Mutations in a nanobody designed against UDP-N-acetylglucosamine 2-epimerase

The target was a protein from a hydrothermal vent metagenome, annotated as a UDP-N-acetylglucosamine 2-epimerase, and the sequence used may represent just one domain. Its site was a surface of helices and neighboring loops, and the binder was a nanobody (VHH). All structures and binding effects described here were computed, and none was measured.

Target sequence: MLGPVRQEVLSGYSNKSKFDKLNTKLKYFEDTQIVDDDYVQAATFSNTCRSKGVQGSHIDFLICAVAFRLKSEIFTTDNDFSYYEKHIPIQLFKM

Starting nanobody sequence: QVQLVESGGGLVQAGGSLRLSCAASGSITNIVNMGWYRQAPGKQRELVATIWDDGTIRYADSVKGRFTISRDNAKNTVYLQMNSLKPEDTAVYYCRHYLLIYGEYESYWGQGTQVTVSS

Residues were numbered sequentially along each chain, without an antibody numbering scheme. On the target, the site took in helical residues Q41, T44, F45, N47, T48, S51, K52, F68, E85, K86 and H87, along with loop residues K71, I88, P89 and Q91. Each variant carried one mutation in the nanobody and was compared with the parent sequence, meaning the best design up to that point.

The first variant, Y105->T in CDR3, scored below the parent sequence. The tyrosine had lain against target residues Q41, T44, F45, T48, I88 and P89, with a hydrogen bond to Q41 and another from its own backbone to T48. With threonine, the nanobody could not be placed reliably on the target. Threonine keeps a hydroxyl but is much shorter, so it probably could not span this patch.

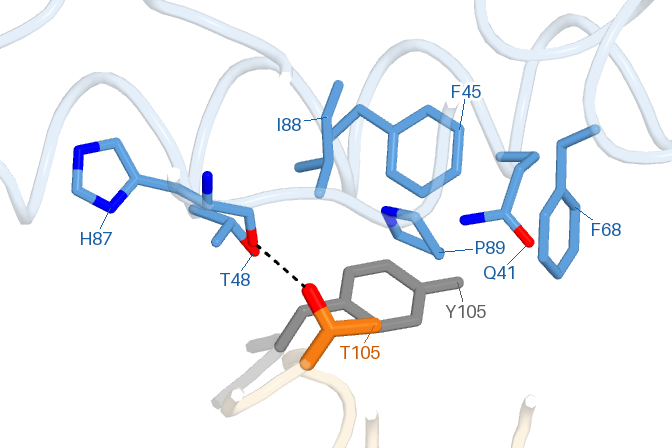
Y105->T near target Q41, F45, T48 and P89, with the old side chain in gray, the new one in orange and target residues in blue. These views use one predicted model apiece and draw its polar contacts as dashes; the description keeps to bonds found in a majority of the models.

Y105->W scored about level with the parent sequence, so tyrosine stayed. Tryptophan preserved the hydrogen bonds to target Q41 and T48, added one to T44, and covered much the same surface, reaching F68 in place of I88. The patch appeared to accept either large aromatic ring, and the added hydrogen bond brought no evident gain.

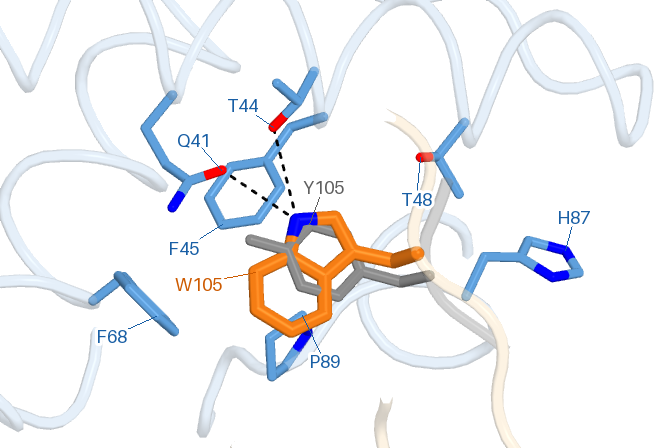
Y105->W beside target Q41, T44, F45, T48, F68 and P89.

An arginine at the same position, Y105->R, scored below the parent sequence and left the binding pose uncertain. Arginine has reach and can donate hydrogen bonds, but it is flexible and charged. Taken with threonine and tryptophan, this suggested that the surface around target F45 and P89 suited a broad aromatic face, and that length or polarity alone could not substitute.

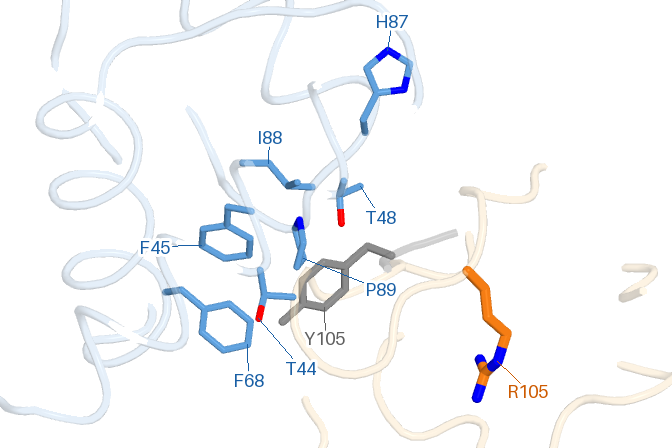
Y105->R laid onto the parent's pose, near target F45, T48, I88 and P89.

In CDR2, W52->E scored below the parent sequence. The nanobody's tryptophan had rested against target F68 and K71, and the glutamate variant gave no dependable pose. Glutamate could in principle pair with the lysine, but it offers little nonpolar surface to a phenyl ring or to the carbon chain of lysine. Losing that packing probably outweighed any attraction between charges.

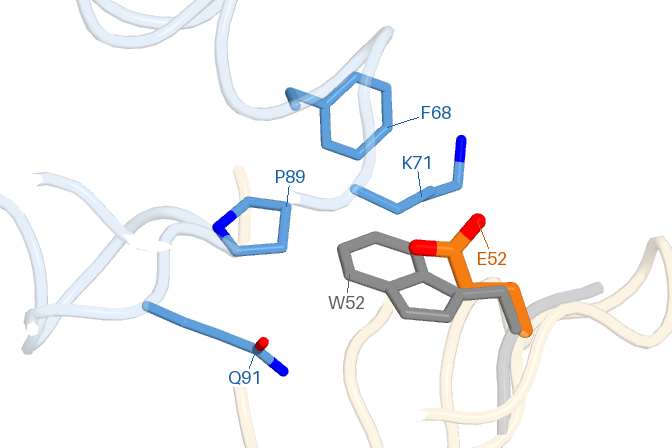
W52->E superimposed on the parent's pose, with target F68, K71, P89 and Q91.

G103->H in CDR3 made no appreciable difference to the score and was not kept. Glycine only grazed target T44 and T48, and histidine did the same. There seemed to be room for a larger side chain, but little for it to engage.

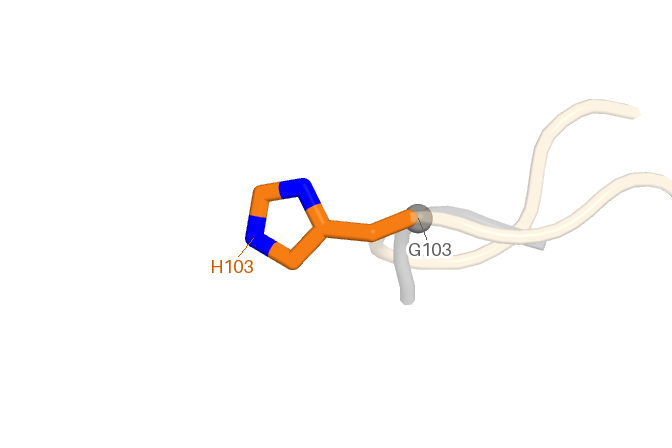
G103->H, with no target residue near enough to be drawn.

The CDR2 variant R58->Y scored on a par with the parent sequence. Arginine had packed against target K71 and hydrogen bonded to the backbone of L70 and K71. Tyrosine instead hydrogen bonded to target E73 and lay against E73 and Q91, while the nanobody's W52 also gained contact with Q91. One set of interactions apparently made up for the other, and arginine was retained.

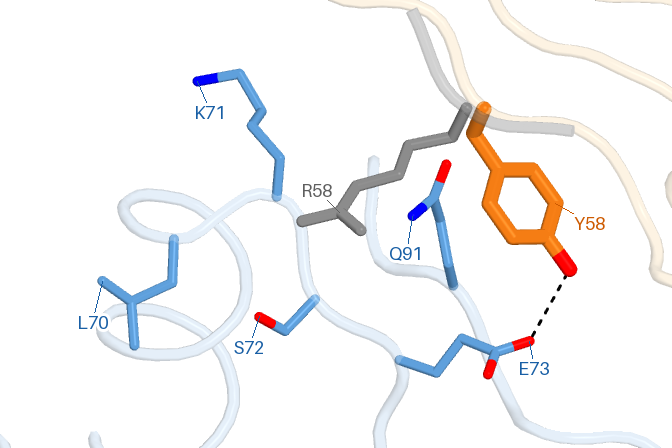
R58->Y among target L70, K71, S72, E73 and Q91.

With W52->I, the variant scored below the parent sequence, and no convincing pose emerged. Isoleucine is hydrophobic, so nonpolar character alone was evidently not enough to replace tryptophan against target F68 and K71. The size and flatness of the indole were the likelier requirements, as neither isoleucine nor glutamate supplies them.

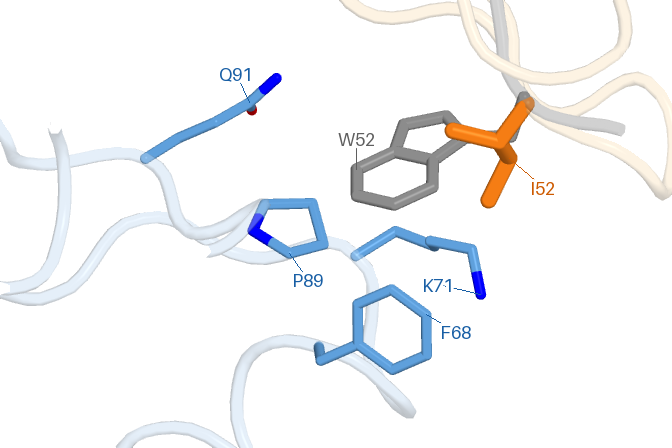
W52->I placed on the parent's pose, next to target F68, K71, P89 and Q91.

Y98->F in CDR3 scored far above the parent sequence and was carried forward. Tyrosine had packed against target H87, I88 and P89 and hydrogen bonded to the backbone of E85 and I88. Phenylalanine kept the packing and gave up both hydrogen bonds. A hydroxyl must shed water to enter an interface, and here its bonds may not have repaid that cost, or may have held the ring in a less favorable position.

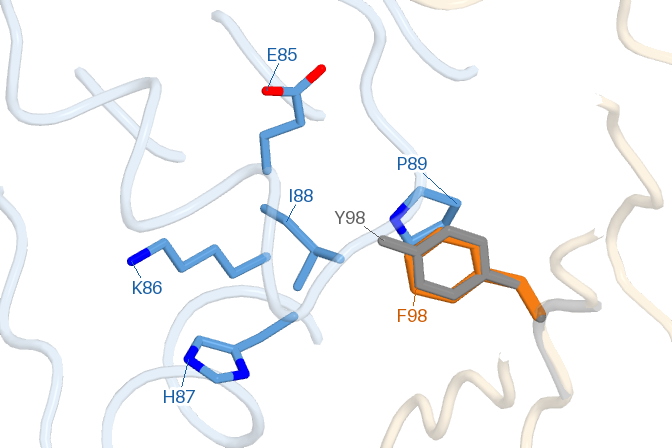
Y98->F against target E85, K86, H87, I88 and P89.

E104->L, also in CDR3, scored far below the new parent sequence. Glutamate had formed a hydrogen bond with target S51, and with leucine the complex had no well-defined pose. Leucine cannot accept that bond, and it would place a nonpolar group beside a polar stretch of helix. Either the lost bond or the lost negative charge could have been responsible.

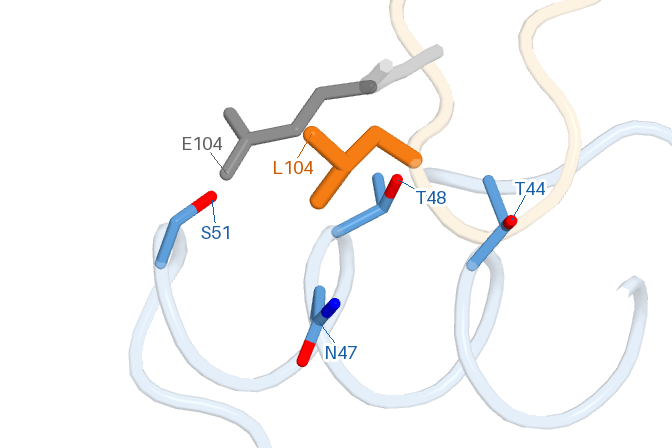
E104->L laid onto the parent's pose, near target T44, N47, T48 and S51.

The CDR1 mutation I31->V left the score essentially unchanged, and isoleucine stayed. Neither residue made a consistent contact with the target, so removing one carbon probably altered little that mattered to the interface.

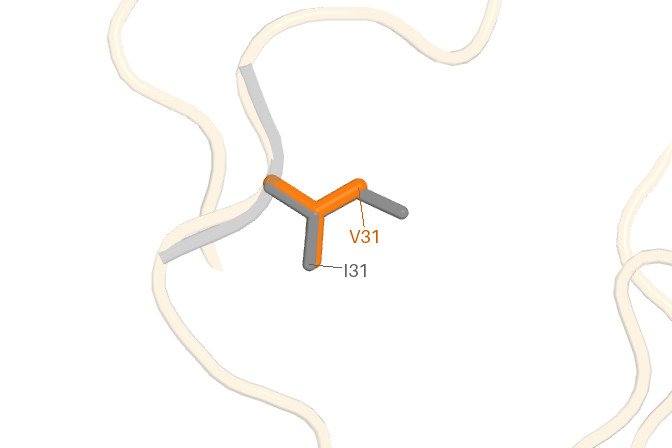
I31->V, with no target residue close enough to show.

W52->E was tested again, now alongside F98, and scored far below the parent sequence. As before, exchanging the ring that lay on target F68 and K71 for a carboxylate left no trustworthy pose. The gain in CDR3 had apparently not relieved the nanobody's dependence on this CDR2 contact.

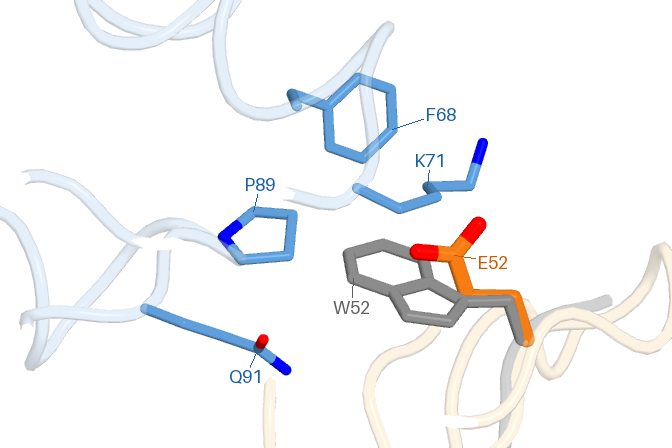
W52->E in the F98 background, laid onto the parent's pose beside target F68, K71, P89 and Q91.

Y102->D in CDR3 scored above the parent sequence and was adopted, joining F98. Neither tyrosine nor aspartate touched the target consistently, although the nanobody's W52 picked up a contact with target P89. The contacts gave no clear explanation. An indirect effect on the shape of CDR3 or on overall charge was possible.

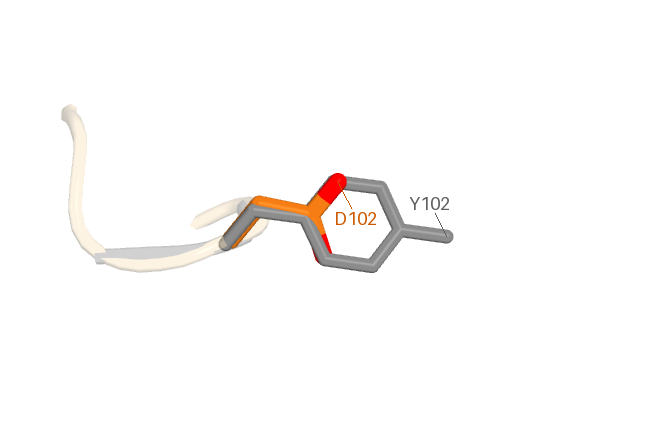
Y102->D, with no target residue within drawing range.

F98->L scored far below the parent sequence. Phenylalanine had lain across target H87, I88 and P89, whereas the leucine variant could not be positioned with confidence. Leucine is nonpolar too, but smaller and branched. Flat rings pack well against histidine and proline, which suggested that shape mattered here as well as hydrophobicity.

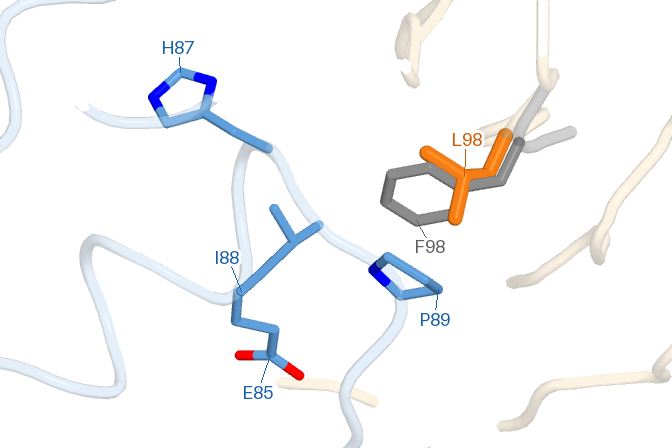
F98->L beside target E85, H87, I88 and P89.

A repeat of I31->V, this time with F98 and D102 present, again scored about the same as the parent sequence and was set aside. Both side chains still lacked any lasting contact with the target, consistent with a position outside the interface.

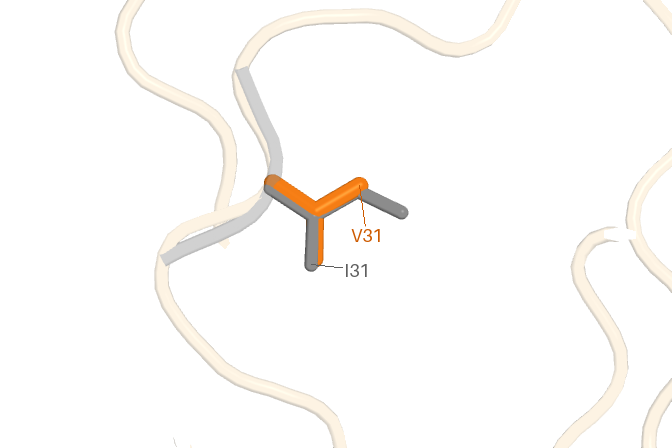
I31->V in the F98 and D102 background, with no target residue near enough to appear.

The reversion F98->Y scored far below the parent sequence. Tyrosine recovered its hydrogen bonds to the backbone of target E85 and I88 and still packed on H87, I88 and P89, but the nanobody's E104 lost its packing against target T48. The hydroxyl had now been disfavored in two backgrounds, perhaps because accommodating it shifted the rest of CDR3. Extra hydrogen bonds did not mean stronger predicted binding.

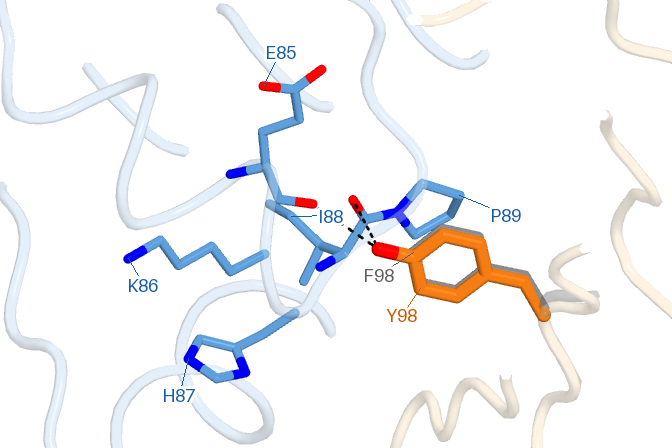
F98->Y with target E85, K86, H87, I88 and P89.

In CDR1, N33->T scored above the parent sequence and was kept together with F98 and D102. Asparagine had only brushed target P89, and threonine brushed both F68 and P89. Nearby, the nanobody's W52 gained contact with target Q91, while V32 and W52 both lost contact with P89. The smaller, branched side chain may have let its neighbors settle differently, but these mixed changes did not establish a cause.

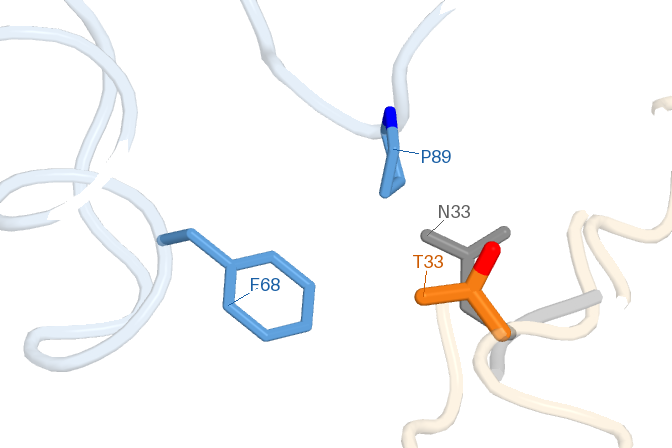
N33->T near target F68 and P89.

D54->W in CDR2 scored far below this updated parent sequence. Aspartate had formed a salt bridge with target K71, whereas tryptophan merely packed against it. The lysine already had the nanobody's W52 and T56 alongside it, so a partner for its positive charge was probably worth more than another ring.

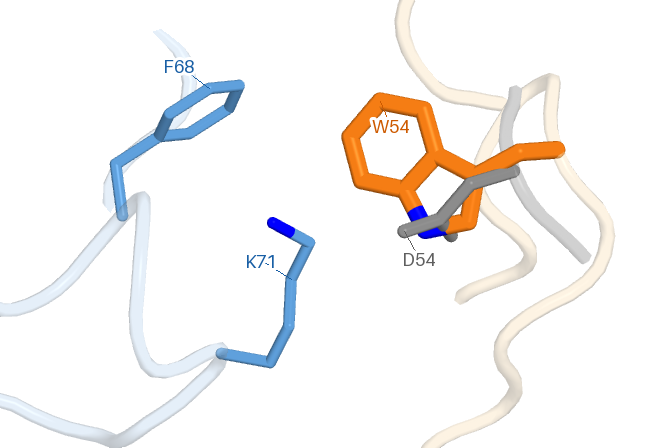
D54->W next to target F68 and K71.

The CDR3 variant S107->L scored far below the parent sequence. Serine and leucine each made only marginal contact with target K86, but the nanobody's R96 lost its hydrogen bond to the backbone of that lysine. The bulkier leucine may have disturbed the base of CDR3, so that a residue with little contact of its own cost a neighbor an interaction.

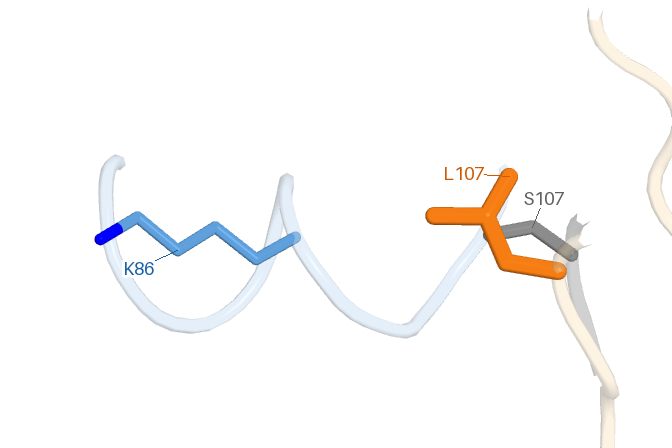
S107->L beside target K86.

F98->Q also scored far below the parent sequence. Glutamine hydrogen bonded to the backbone of target I88 and still touched P89, but no longer packed on H87 or I88. As with tyrosine, a polar bond to this backbone brought no net benefit. Of the four residues compared here, only phenylalanine combined a flat ring with a wholly nonpolar side chain, which likely explained its advantage.

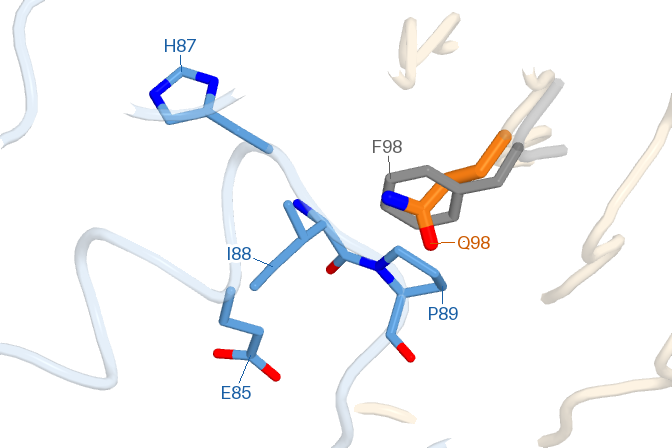
F98->Q near target E85, H87, I88 and P89.

The best design overall carried Y98->F, Y102->D and N33->T. It scored far above the starting nanobody, and its interface was predicted with confidence.

Final nanobody sequence: QVQLVESGGGLVQAGGSLRLSCAASGSITNIVTMGWYRQAPGKQRELVATIWDDGTIRYADSVKGRFTISRDNAKNTVYLQMNSLKPEDTAVYYCRHFLLIDGEYESYWGQGTQVTVSS

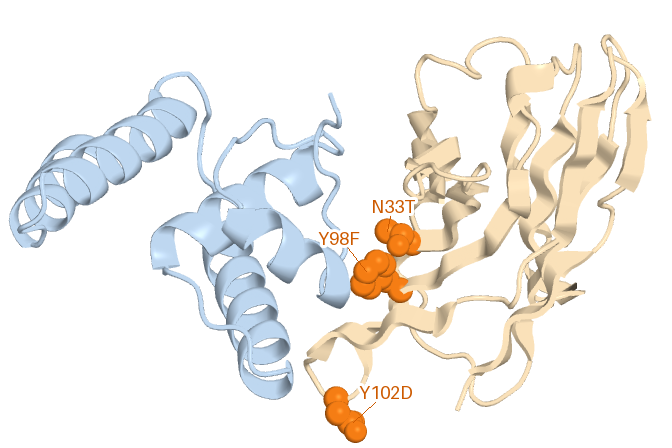
The whole final complex, with the target in pale blue, the nanobody in pale orange and the side chains that differ from the start as orange spheres.

For this target, the predictions favored a binder built around three aromatic positions. Nanobody position 98 did best with phenylalanine against target H87, I88 and P89. Position 105 took tyrosine or tryptophan over target T44, F45 and P89, with a hydrogen bond to Q41. Position 52 favored tryptophan against target F68 and K71.

Around these rings, the predictions favored polar partners for polar target groups: nanobody D54 for target K71 and nanobody E104 for target S51. The final model also paired nanobody E106 with target K52, R96 with the backbone of target K86, and T50 with target Q91, although those nanobody positions were never mutated. Aspartate at nanobody position 102 and threonine at 33 helped for less obvious reasons, while positions 31, 58 and 103 tolerated the substitutions tried. The changes to avoid, on these predictions, were non-aromatic residues at any of the three ring positions, a hydroxyl on the ring at 98, and bulky hydrophobic residues in place of D54, E104 or S107.